# A nanobody against a CarD family regulator

The target, a CarD family transcriptional regulator from Eubacteriales: MFEKKEIIYSETLGVCQVAELTRLGAKNGEQVLYYGLKSIADKKKVSYIPVDHHQVLLRPLITYEQAKELAENPPENMTDLQREEVEYVLARGQKA

The starting nanobody (VHH): QVQLVESGGGLVQAGGSLRLSCAVSGRLSSNYAVGWFRQAPGKEREFVATIMWSDGVSLYADSVKGRFTISRDTAKNMVFLQMNSLKIEDTALYYCAVDSRGILSPDGSEEGYDYWGQGTQVTVSS

Co-folded model of the target and the binder:
Amino acid sequence: MFEKKEIIYSETLGVCQVAELTRLGAKNGEQVLYYGLKSIADKKKVSYIPVDHHQVLLRPLITYEQAKELAENPPENMTDLQREEVEYVLARGQKA
Amino acid sequence: QVQLVESGGGLVQAGGSLRLSCAVSGRLSSNYAVGWFRQAPGKEREFVATIMWSDGVSLYADSVKGRFTISRDTAKNMVFLQMNSLKIEDTALYYCAVDSRGILSPDGSEEGYDYWGQGTQVTVSS
């Protein structure tokens, strides 16, 4: 489970921040815990997805060493979001 | 693969109410979002409301908050849009759509909605 302010990778947003962990109310219903994810590249892009049973792949960022390897030997089918991740991680220097 | 059929549109006087229905069929994973969008003549299509199928959590466009309610009936695989206090500016073709990845987008983007219905016309008269 990711924490508030953590920088992660989403298959739909690319590099994003867990801007909030919030409980949203269903109509006449229980409170459900959601990630509010904000894209780093486009701060206006926000996604709410449930913390449990979400279908969107979420993961930690690749390491700096992994980003270097991908930049030197990019797979042919690397997505735009994955290229943005590599660039983000490299721009931060020796820490991911 | 996924089919959406809207119904319930029609002519209604300003201040009146109308309920739209969206029948969802086909192969979907266990969790998806269903949205309503509308398009008035000469305008771009705009977001109205969305609901997460699994838990019923909903988001609304500011222009319809307090007047429209989105809901779902899990037994019948249906989503509804209850429209109250209708205004002339609510006149539009209303579309039901599915985001098969199960994302709620507060900015109302059509991005991610990969299945769309044909639309049902709502006309509000003075």

The site is built around strands. The target's Val46 to Pro50 segment offers backbone for pairing, next to a largely hydrophobic patch of Leu24, Ala26, Val32 and Tyr34. Target loops add Glu11, Thr12, Lys27, Lys44, Lys45, Gln55 and Val56. At the start, the nanobody's CDR3 lies along the Val46 strand, CDR2 covers the patch, and CDR1 reaches target Gln55. Numbering is sequential along each chain and follows no antibody scheme.

Nothing here is measured at the bench: the structures are predicted, and each outcome is computed from the modelled interface. Every mutant is made from, and compared with, the best design so far, called the parent.

## The edges of the site and the CDR2 tip

S30W+E111D ranks far worse than the starting design, which remains the parent. Ser30 in CDR1 has no consistent partner, while Glu111 in CDR3 forms a salt bridge with target Lys45. The mutant cannot be placed reliably on the target. A shorter acid may fall short of the lysine, or the tryptophan may not fit.

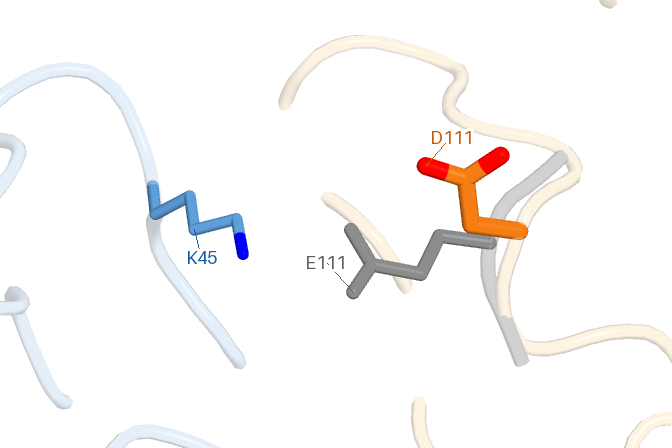
E111D near target Lys45, overlaid on the parent's pose, with the old side chain gray, the new one orange and the target blue. Only one of the repeated predictions is pictured each time, with dashes for its possible hydrogen bonds; the description keeps to bonds found in a majority of the models.

D55H is predicted to strengthen binding and becomes the parent. Asp55 in CDR2 rests against target Val32 and Tyr34 and hydrogen-bonds to the tyrosine. Histidine keeps all of this and adds a main-chain hydrogen bond with target Lys27, while binder Met52 gains contact with Tyr34. A largely neutral ring that can still hydrogen-bond probably suits this patch better than a carboxylate.

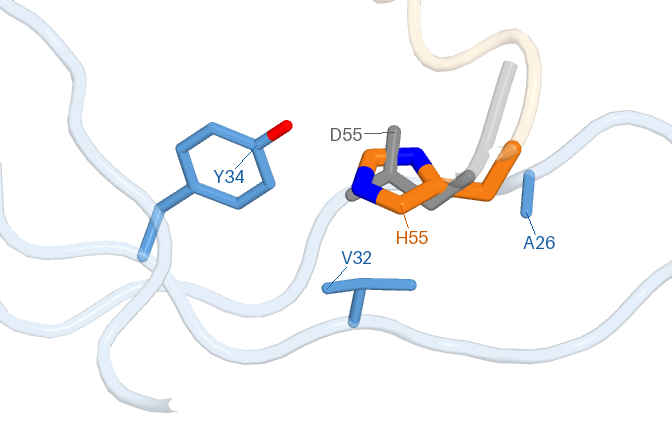
D55H beside target Ala26, Val32 and Tyr34.

N31Q+R101G is predicted to be strongly deleterious and is dropped. Binder Asn31 hydrogen-bonds to the backbone of target His53 and, through its own backbone, to Gln55. Arg101 in CDR3 only grazes target Glu11, Thr12, Gln55 and Val56. No dependable pose emerges, perhaps because glutamine overshoots its partner or glycine loosens CDR3.

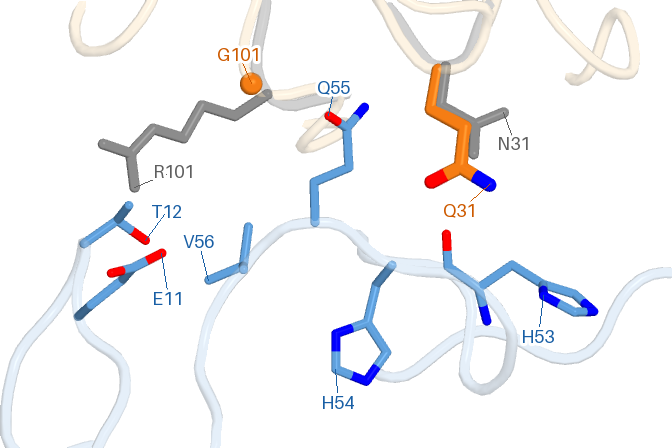
N31Q+R101G overlaid on the parent's pose, with target Glu11, Thr12 and His53 to Val56.

## The strand edge and the hydrophobic patch

With D107Y+E111Y, predicted binding weakens sharply, so the parent stays. Binder Asp107 lies against target Lys45 and hydrogen-bonds to the Val46 backbone, whereas Tyr107 merely brushes target Lys44. Binder Tyr111 still meets Lys45 but cannot form the salt bridge. Removing both acids from beside these lysines is the likely cost.

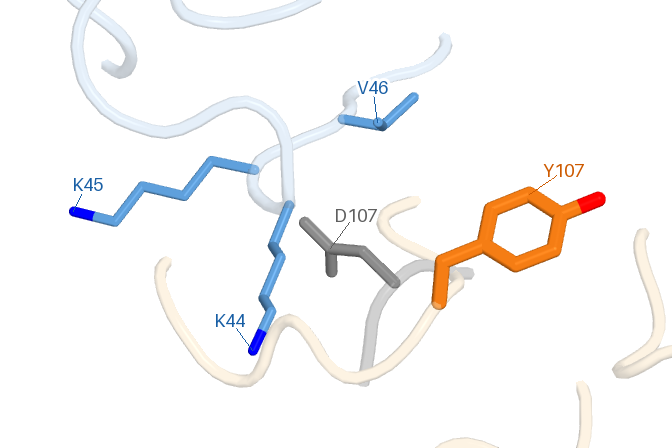
D107Y with target Lys44, Lys45 and Val46.

V57G+L104Y ranks much worse and is set aside. Val57 in CDR2 sits among target Leu24, Ala26, Val32 and Tyr34, while Leu104 in CDR3 touches Tyr34 and pairs its backbone with target Tyr48. The mutant's placement is uncertain. Glycine would leave a hollow over the patch and tyrosine might crowd it, but the two effects cannot be separated.

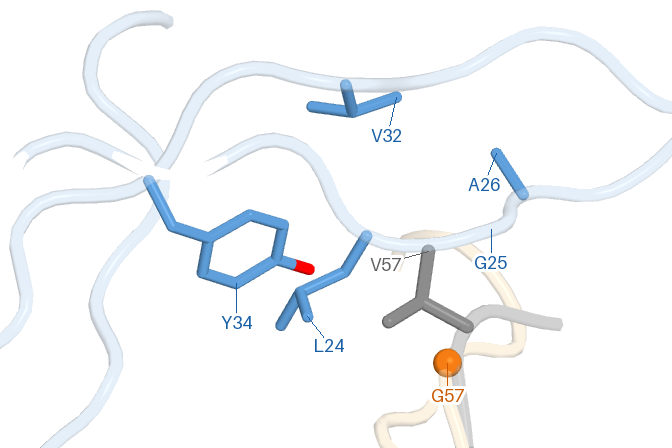
V57G over target Leu24, Gly25, Ala26, Val32 and Tyr34.

V57L+L104I, at the same positions, is predicted to impair binding severely and is not kept. Both side chains remain aliphatic, yet the patch contacts and backbone pairing give way to an unreliable pose. Shape seems to matter at one or both positions, beyond simple hydrophobicity.

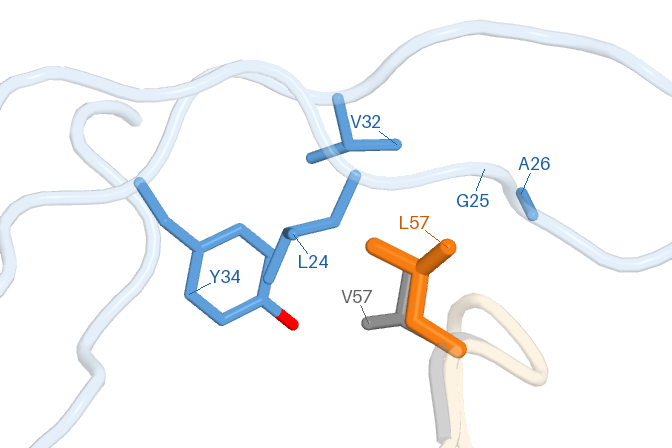
V57L overlaid on the parent's pose, with target Leu24, Gly25, Ala26, Val32 and Tyr34.

L104I+E111Y is predicted to destabilize the complex greatly, leaving the parent unchanged. There is no trustworthy pose to inspect. Isoleucine puts a branch next to the backbone that pairs with target Tyr48, and tyrosine removes the charge facing target Lys45, so either could contribute.

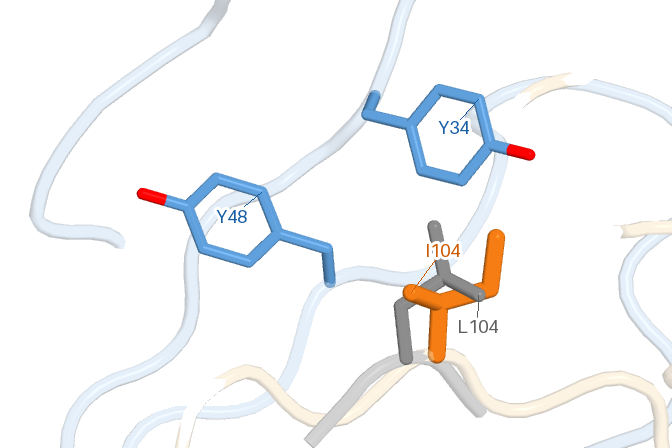
L104I with target Tyr34 and Tyr48.

P106L alone ranks far worse and is discarded. Pro106 in CDR3 leans on target Tyr48, and with leucine the nanobody finds no convincing position. In this parent, the proline ring may help hold the loop in its pairing conformation.

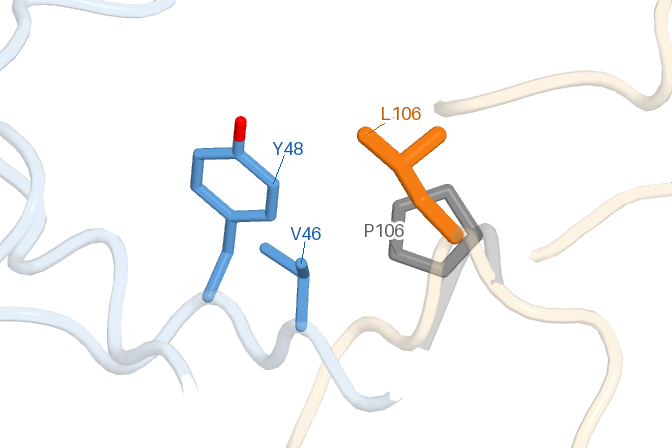
P106L with target Val46 and Tyr48.

## CDR3 from target Thr12 to Tyr48

R101K+I103E is predicted to improve binding, and both substitutions are carried forward. Where the arginine made only glancing contact, Lys101 settles against target Glu11 and Val56 and forms a salt bridge with the glutamate. Binder Glu103 keeps the isoleucine's contacts with target Thr12, Ser47, Ile49 and Val56, and adds hydrogen bonds to Thr12 and Ser47. That pocket mixes aliphatic groups with hydroxyls, a plausible match for glutamate's methylenes and polar tip. Neither substitution is tested alone, so the credit belongs to the pair.

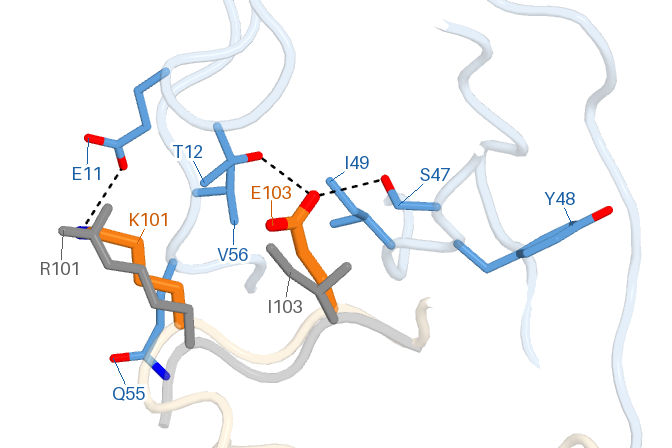
R101K+I103E among target Glu11, Thr12, Ser47, Ile49 and Val56.

On this new parent, P106L is predicted to weaken binding and is not retained. Leucine contacts target Tyr48 as proline does, but neighboring binder Asp107 loses its contact with target Val46. The penalty is milder than before, possibly because CDR3 is now better anchored elsewhere.

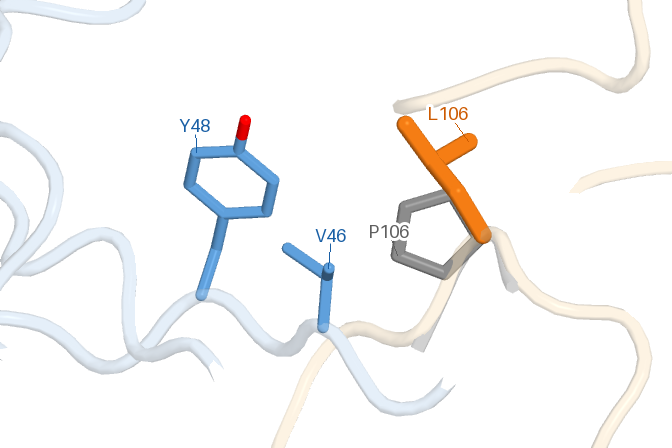
P106L beside target Val46 and Tyr48.

## The Gln55 rim and the neighboring loops

S29D+S100L ranks better and becomes the parent. Binder Ser29 hydrogen-bonds to target Gln55, whereas Asp29 has no lasting partner. Leu100 in CDR3 keeps the serine's backbone hydrogen bond to Gln55, and binder Asn31 loses its bond to target His53. These contacts do not explain the gain.

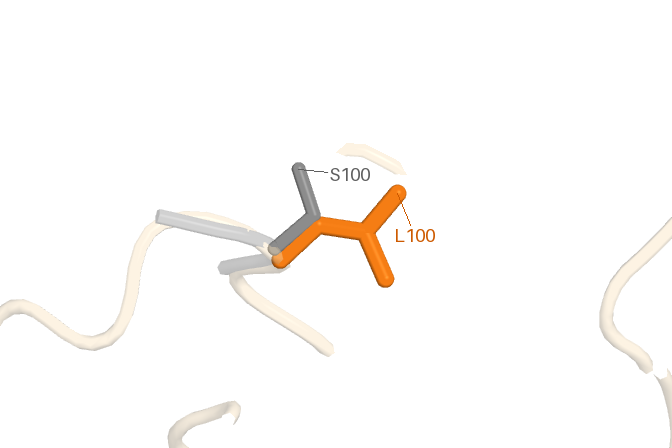
S100L, with no target residue close enough to be drawn.

H55D+P106L is predicted to be deleterious, and the parent stands. Aspartate keeps its contacts with target Val32 and Tyr34 but lacks histidine's contact with Ala26 and backbone bond with Lys27. Binder Met52 also leaves Tyr34, and binder Val57 leaves Ala26 and Val32. In CDR3, Leu106 keeps target Tyr48 and gains packing and backbone pairing with Val46. The looser CDR2 is a likely cost, consistent with the earlier result for D55H.

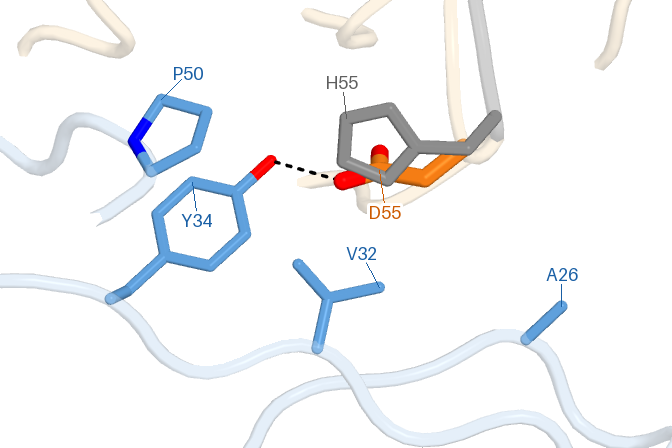
H55D with target Ala26, Val32, Tyr34 and Pro50.

For Y32R, the prediction is a large weakening of binding, so tyrosine stays. Tyr32 in CDR1 only skims target Gln55, and arginine finds no regular partner. Binder Asn31 trades its bond to Gln55 for bonds to the backbone of target Asp52 and His53. Farther off, binder His55 loses target Ala26 and binder Leu59 loses target Tyr48. Such scattered changes suggest that the aromatic ring supports the arrangement of the loops.

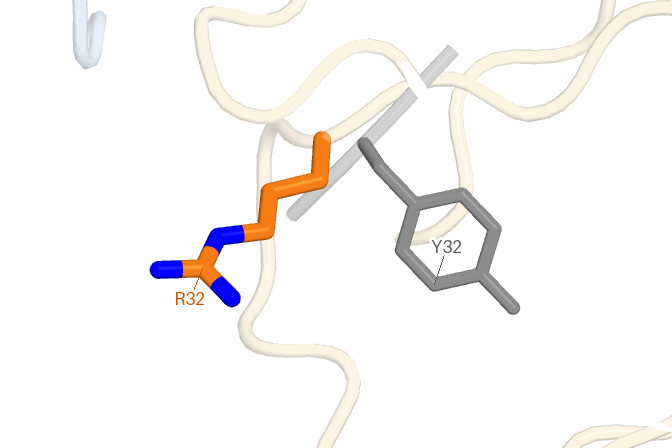
Y32R, with no target residue near enough to be shown.

## The CDR3 backbone along the strand

D99N+P106L is predicted to stabilize the complex and is carried forward. Neither aspartate nor asparagine at binder position 99 contacts the target consistently. Leu106 retains proline's contact with target Tyr48, and both rests on Val46 and pairs with its backbone. Binder Leu59 gains target Leu24, and binder Leu104 gains packing against Tyr48. In exchange, binder Met52 and Asp107 lose their packing against target Tyr34 and Lys45 respectively, and Leu100 loses its bond to target Gln55.

P106L alone ranks worse in earlier parents, and the same Val46 pairing does not rescue H55D+P106L. Asn99 may help the loop accommodate leucine, or may be beneficial by itself; no mutant distinguishes these explanations.

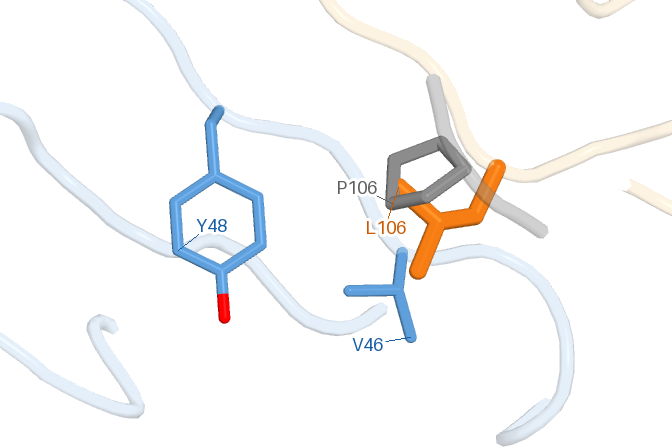
P106L alongside target Val46 and Tyr48.

S105D ranks far below the parent and is dropped. Both serine and aspartate make only slight contact with target Val46 and Ser47. Binder contacts with target Gln55 and Lys45 increase, but binder His55, Leu59 and Leu106 lose their packing against target Ala26, Leu24 and Val46 respectively. A larger, charged group within the paired segment, close in sequence to Glu103, may shift the loop.

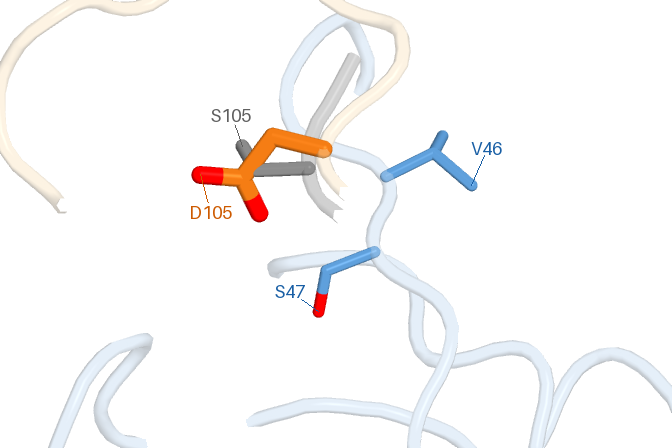
S105D next to target Val46 and Ser47.

L100D+G102E is predicted to be highly deleterious and is not adopted. Binder Leu100 lightly touches target Gln55, and Gly102 passes close to target Tyr48, Ile49 and Pro50. The mutant has no well-defined pose. There may be no room for a side chain at 102, or the added acids may repel binder Glu103.

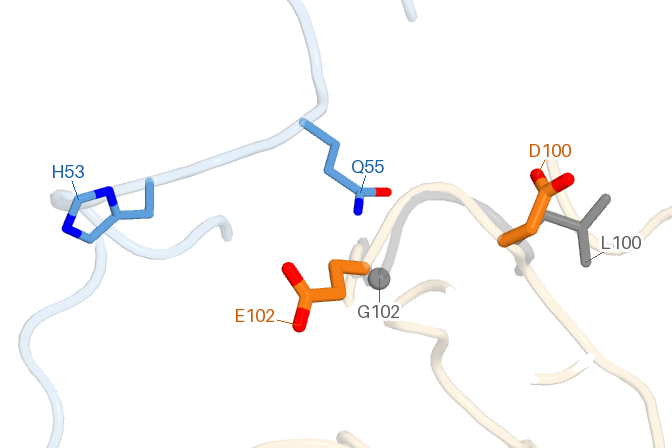
L100D+G102E with target His53 and Gln55.

L104I by itself is predicted to impair binding greatly, so leucine is retained. The backbone bond with target Tyr48 survives, but the side chain no longer rests against Tyr34 or Tyr48. Binder His55, Leu59 and Leu106 also lose packing against target Ala26, Tyr48 and Val46 respectively. Leucine, branching farther from the backbone, apparently fits these rings as isoleucine cannot. This substitution may also account for much of the loss in the earlier pairs containing it.

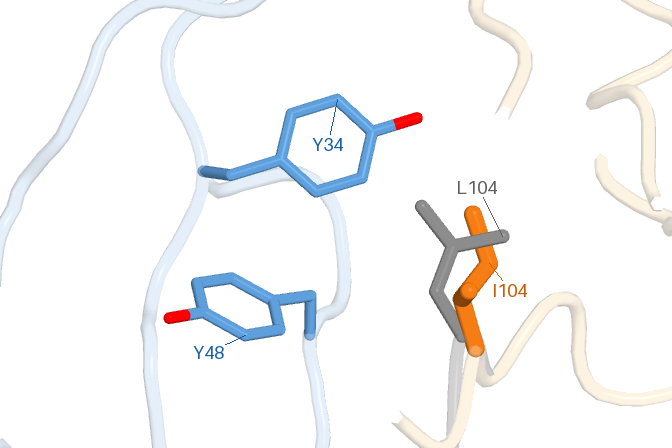
L104I near target Tyr34 and Tyr48.

## The interface as a whole

The best design carries S29D+D55H+D99N+S100L+R101K+I103E+P106L. It ranks far better than the start, and its interface is predicted with confidence.

Its sequence: QVQLVESGGGLVQAGGSLRLSCAVSGRLDSNYAVGWFRQAPGKEREFVATIMWSHGVSLYADSVKGRFTISRDTAKNMVFLQMNSLKIEDTALYYCAVNLKGELSLDGSEEGYDYWGQGTQVTVSS

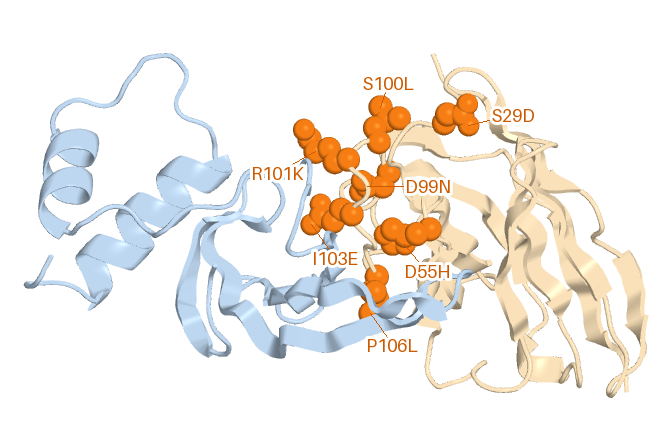
The final complex, with the target pale blue, the binder pale orange and side chains that differ from the start as orange spheres.

The predictions favor a CDR3 that pairs its backbone with target Val46 and Tyr48, with leucine at 104 fitted against target Tyr34 and Tyr48. They favor Lys101 and Glu103 together, facing target Glu11 and the Thr12 and Ser47 hydroxyls. Glutamate at 111 complements target Lys45, although it is only ever changed alongside another position. Leucine at 106 is favored only in the design that also has Asn99; in the other settings tried, the proline parent ranks better.

In CDR2, the preferred design has histidine at 55, hydrogen-bonded to target Tyr34 and the Lys27 backbone. Hydrophobic Val57 and Leu59 cover the patch around target Leu24, and Met52 rests on target Pro50. CDR1 contributes a backbone bond from Asn31 to target Gln55.

Single substitutions argue against isoleucine at 104, aspartate at 105 and arginine at 32. Paired ones advise, less specifically, against reshaping Val57, adding acids at 100 and 102, or replacing the acids at 107 and 111 with tyrosines. The predictions also favor keeping binder Tyr32 and Ser105, even though both make little direct contact with the target.